Interviewer: The target is cytidine deaminase from Gammaproteobacteria: MTDLQALVDELLPVARAASERAWSPFSGVQVGAVVRGPDGAHYAGCNVESASYGLTQCAERNALAAAVAAGAAVGKMDRMLIFAKGFDHISPCGACRQVISELMSEFAVIIACSDEHPPRAWTVGELFPEPFRLT

The starting minibinder is: NERRKLFERVLEKILERMEEFFEENDNAETEEEKRAFSILKLYMQARVAMRIERLFRETDENDEEVLLKKASGIREEEEAKAPEYYERILEHYR

Designer: Every structure and binding outcome here is predicted by computation, not measured in a laboratory.

Interviewer: Does R47K with E53L improve or worsen the binder?

Designer: It worsens predicted binding. On helix 2, R47 and E53 form salt bridges with the target's E126 and R120, respectively. Lysine and leucine only graze those partners, and either loss could be responsible.

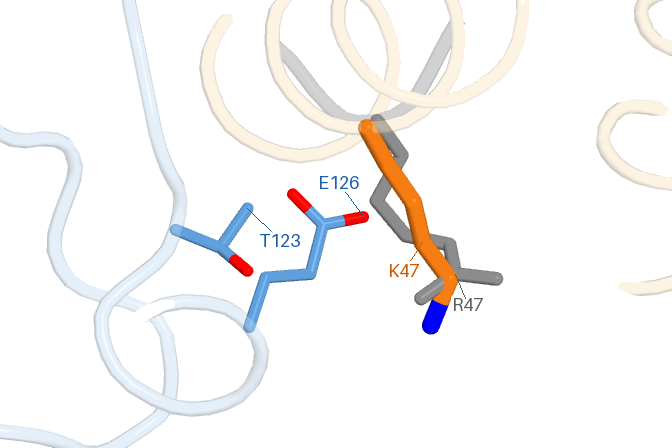
R47K beside target T123 and E126, with the old side chain gray, the new one orange and target residues blue. In every panel, a dashed line is a polar contact in that particular model; only those that persist from model to model count as bonds in the text.

Interviewer: Where does E19D with R47M land relative to the best design so far, still the starting one?

Designer: On par, by prediction. On helix 1, E19 packs against the target's T2 and hydrogen-bonds to its backbone, while the shorter aspartate just brushes target M1. Methionine trades the E126 bridge for packing on target T123, so that bridge seems replaceable. Neither mutation is kept.

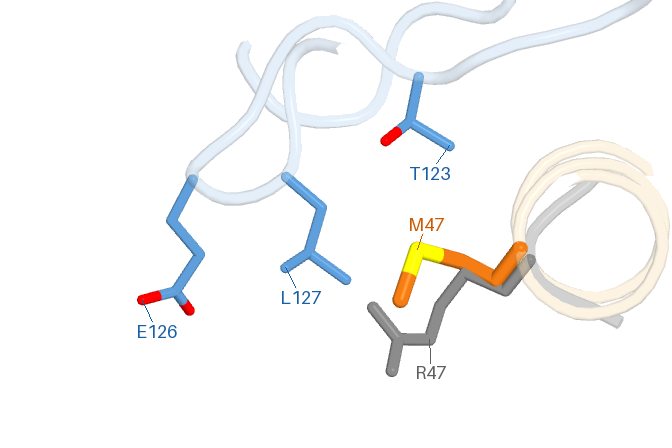
R47M beside target T123, E126 and L127.

Interviewer: Imagine changing only E53D. How would affinity compare?

Designer: Predicted affinity is roughly unchanged, so E53 stays. Aspartate hardly reaches the target's R120, but keeping a negative charge nearby may be enough. The binder's R4 also gains a hydrogen bond to the backbone of target E116.

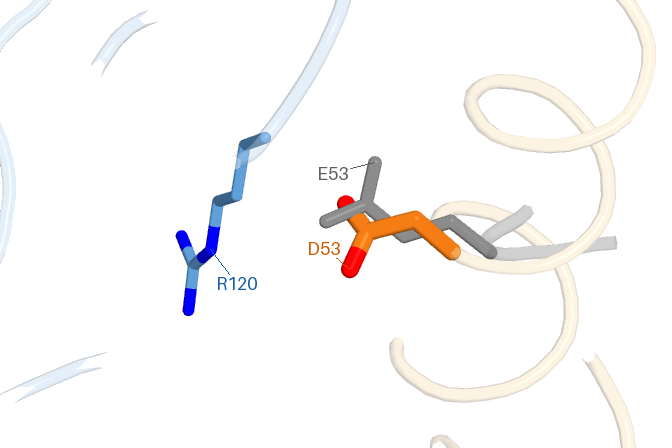
E53D beside target R120.

Interviewer: Can R47Q with Y93F out-bind the best design so far?

Designer: No, it is predicted to fall short. Glutamine swaps the salt bridge for packing and a hydrogen bond with the target's T123. On helix 3, phenylalanine still packs but loses tyrosine's hydrogen bonds to target S105 and the K76 backbone. Since R47 seemed replaceable, I suspect the missing hydroxyl, though this pair cannot prove it.

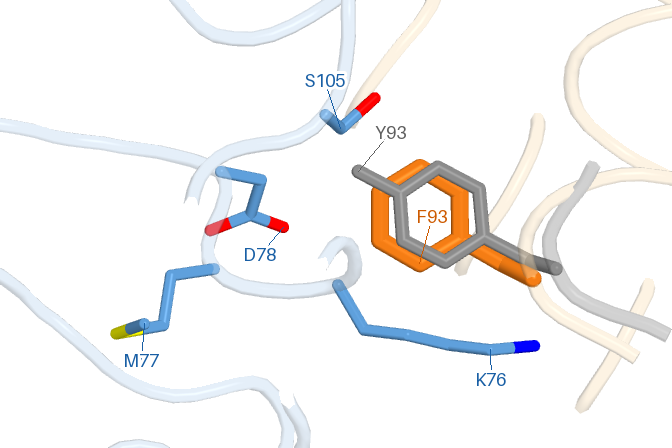
Y93F beside target K76, M77, D78 and S105.

Interviewer: Is E8Q with E16K better, worse or the same?

Designer: Better in the predictions, and both helix 1 mutations carry forward. Q8 packs on the target's P118, which glutamate only skimmed. Position 16 has no lasting contact either way. Closer packing could help, as could less negative charge facing an acidic target, but neither mutation can be credited alone.

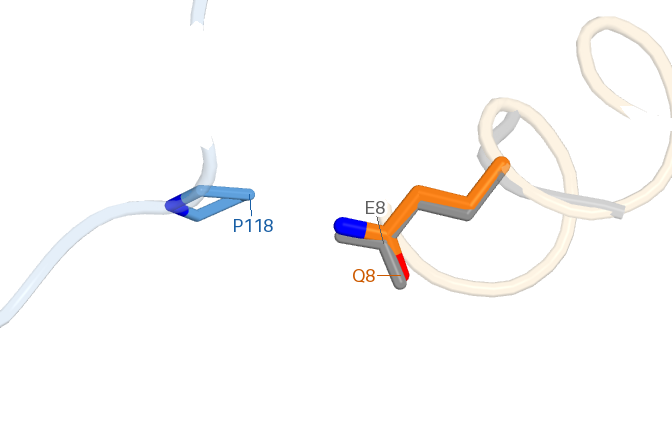
E8Q beside target P118.

Interviewer: Does Y93R help or hurt that new design?

Designer: It hurts predicted binding badly. Tyrosine packs on the target's K76 and hydrogen-bonds to its backbone and to S105. With arginine, the binder has no reliable placement. A flexible, charged chain probably cannot replace a ring that holds a hydroxyl in position.

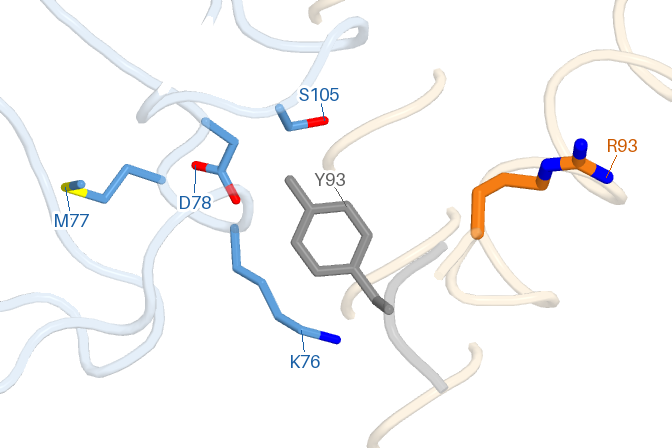
Y93R laid onto the earlier design's pose, beside target K76, M77, D78 and S105.

Interviewer: Where does E53Q land?

Designer: Below the best design so far, as modelled. Glutamine packs on the target's R120 and hydrogen-bonds to it, but the salt bridge is gone. Given that aspartate was tolerated, charge appears to matter more than reach.

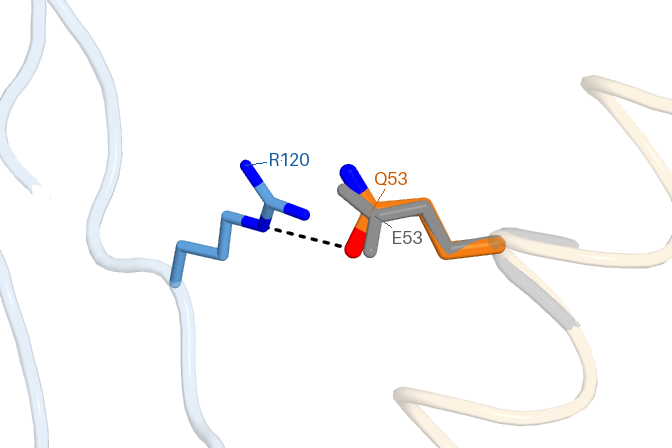
E53Q beside target R120.

Interviewer: Suppose we make L15T and E53T. What happens to affinity?

Designer: Predicted affinity drops sharply. L15 on helix 1 packs on the target's T2 and E53 pairs with target R120, whereas neither threonine holds a contact. The binder's E19 also loses its hydrogen bond to T2. Loosening two separate patches may explain the size of the drop.

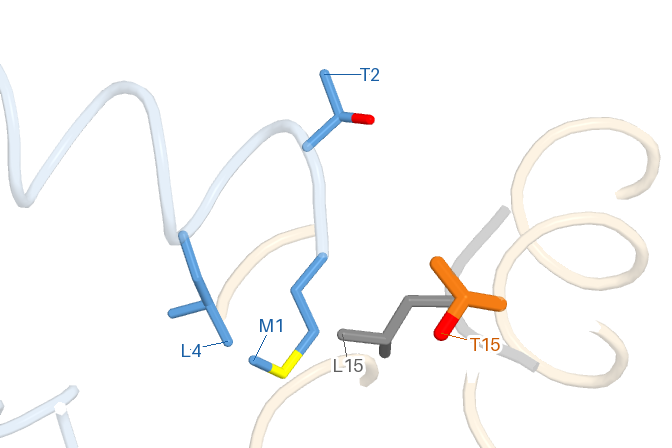
L15T beside target M1, T2 and L4.

Interviewer: Can E19V beat the best design so far?

Designer: Yes, it is predicted to, and we keep it. Valine gives up the backbone hydrogen bond but still packs on the target's T2. A compact nonpolar group may suit this spot, and it removes a negative charge near the target's acidic N-terminal stretch.

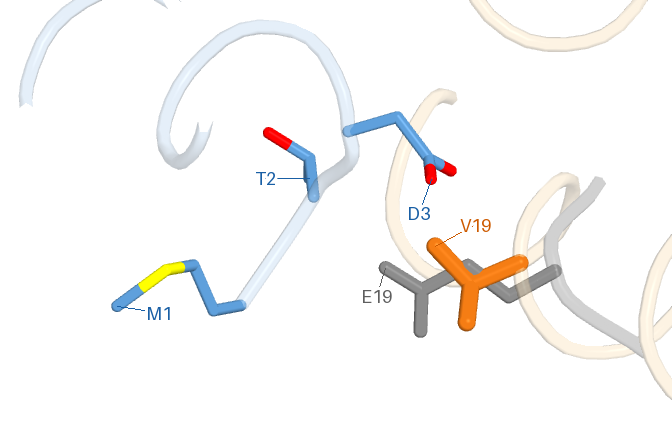
E19V beside target M1, T2 and D3.

Interviewer: Is Y43E with R57K better, worse or the same?

Designer: Far worse, with no dependable binding arrangement predicted. On helix 2, Y43 packs on the target's F107 and T123, and R57 sits near the like-charged target R120. Lysine keeps that charge, so replacing the aromatic ring with an acid is the likelier cause, though it is not tested alone.

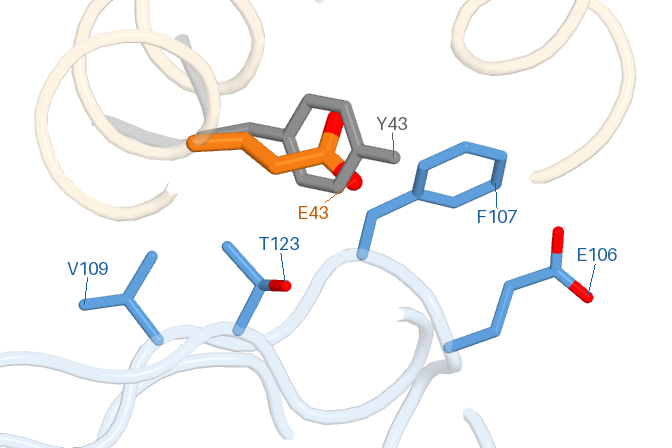
Y43E beside target E106, F107, V109 and T123.

Interviewer: Do I89K and Y93M improve or worsen binding?

Designer: They worsen it greatly in the model. On helix 3, lysine still packs on the target's F107, as isoleucine did. Methionine loses tyrosine's hydrogen bonds and scarcely meets target K76. That fits a need for tyrosine, although a charge against F107 may also cost something.

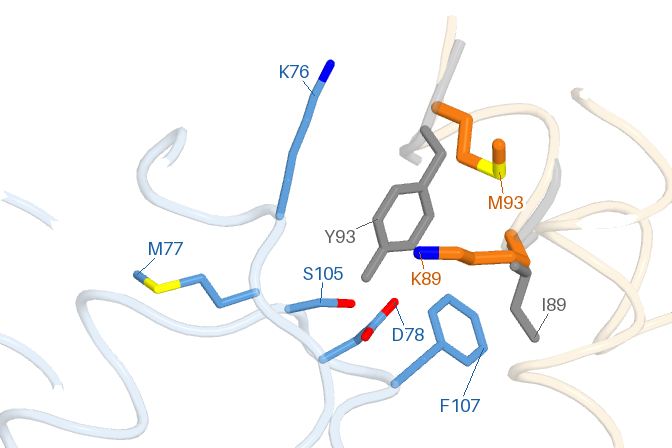
Y93M and I89K beside target K76, M77, D78, S105 and F107.

Interviewer: Where does K41L stand against the best design so far?

Designer: Far below it, by prediction. K41 on helix 2 packs on the target's D3 and forms a salt bridge with it. Leucine keeps only the packing, and the binder's V19 and H92 lose contacts too. The charge pair probably helps seat the whole binder.

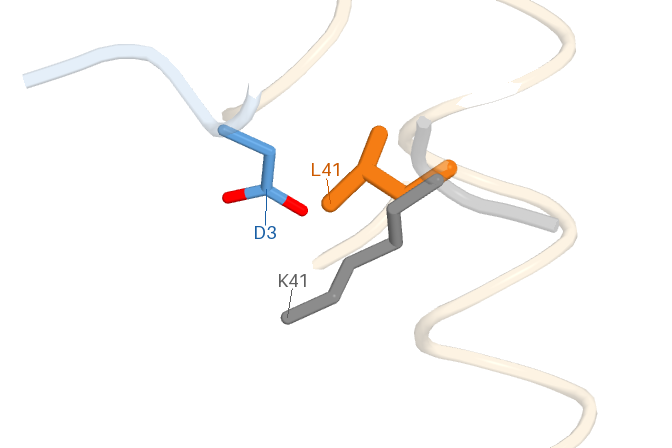
K41L beside target D3.

Interviewer: Picture a version with Q8D and F22R. How does its affinity compare?

Designer: It is predicted to be lower. On helix 1, arginine forms a salt bridge with the target's D3, which phenylalanine hardly touched. But aspartate loses the packing on target P118, and the binder's R4 and H92 each lose a hydrogen bond. The new bridge apparently does not offset the other changes.

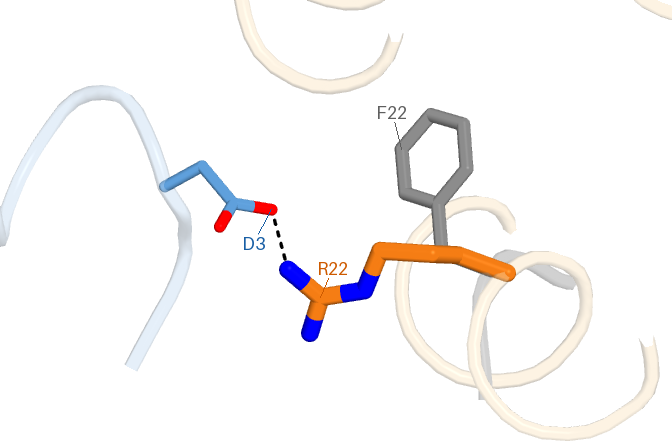
F22R beside target D3.

Interviewer: Can L42N with M50Q out-bind the best design so far?

Designer: No, the prediction falls short. On helix 2, L42 packs on the target's D3, L4, L7 and R79, and M50 on target W122, T123 and E126. The amides add hydrogen bonds to R79 and the backbones of D3 and T123, but pack less widely. These partly greasy patches seem to prefer nonpolar cover.

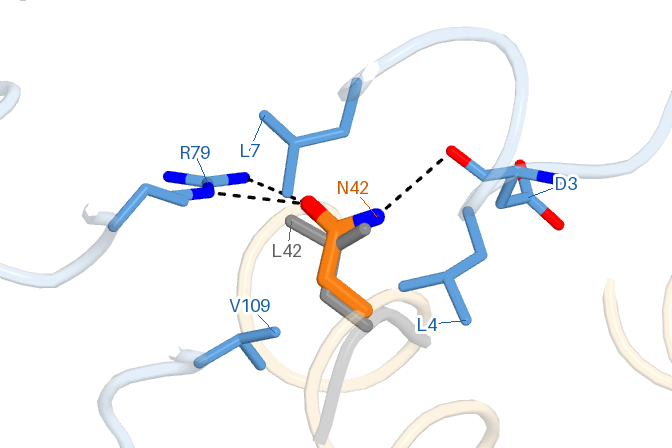
L42N beside target D3, L4, L7, R79 and V109.

Interviewer: Is A46E better, worse or the same?

Designer: Much worse, according to the model. A46 on helix 2 packs against the target's V109, and with glutamate no convincing complex emerges. The site probably cannot accommodate a larger, charged group.

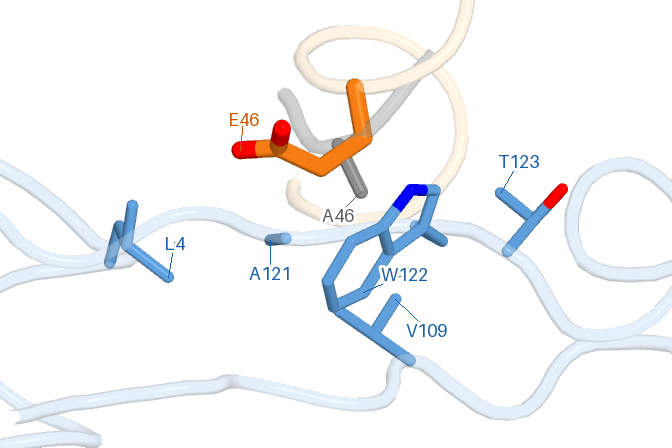
A46E beside target L4, V109, A121, W122 and T123.

Interviewer: Does A46S improve or worsen binding?

Designer: It worsens predicted binding, though less than glutamate. Serine still packs on the target's V109, so the contacts don't explain the loss. Burying a hydroxyl against a nonpolar surface is a plausible cost.

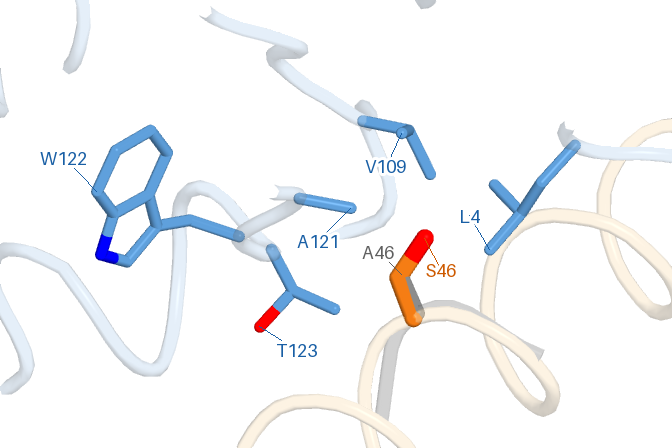
A46S beside target L4, V109, A121, W122 and T123.

Interviewer: Where does E53L land on its own?

Designer: Below the best design so far, as computed. Leucine loses the salt bridge and only grazes the target's R120. Every uncharged replacement here appears in a poorer design, again pointing to the negative charge.

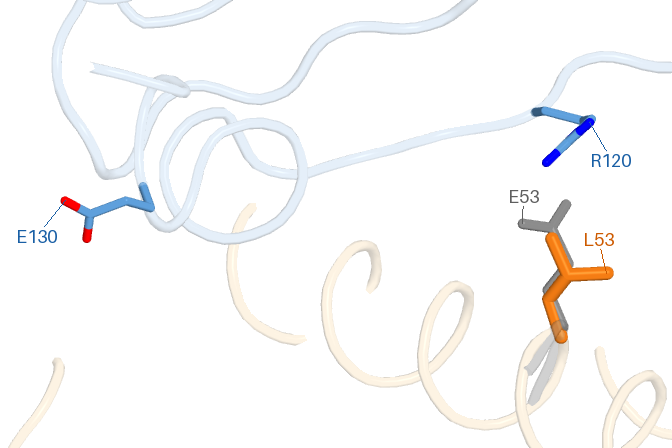
E53L beside target R120 and E130.

Interviewer: Which design is best overall?

Designer: The one with E8Q, E16K and E19V, predicted to bind far better than the start and with a confidently modelled interface: NERRKLFQRVLEKILKRMVEFFEENDNAETEEEKRAFSILKLYMQARVAMRIERLFRETDENDEEVLLKKASGIREEEEAKAPEYYERILEHYR

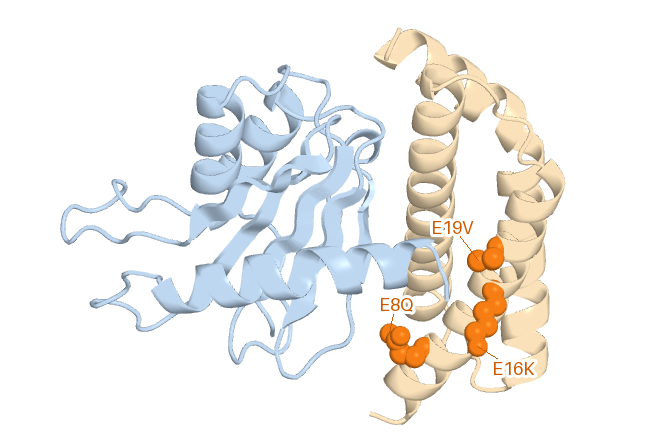
The final complex, with the target pale blue, the binder pale orange and side chains that differ from the start as orange spheres.

Interviewer: What does this target want from a binder?

Designer: Along helix 2, the predictions favor a small nonpolar A46 against the target's V109, a positive K41 at target D3, and an acid at position 53 facing target R120. They also favor hydrophobic L42, Y43 and M50, though that evidence comes from paired mutations. Position 47 appears more forgiving.

On helix 3, they favor Y93, with its ring and hydroxyl at the target's K76 and S105. On helix 1, they favor valine at 19 against target T2, the Q8 and K16 pair, and probably keeping L15.

They argue against putting polar or charged groups on the nonpolar patches, removing the charge at 41 or 53, and giving up packing just to add hydrogen bonds.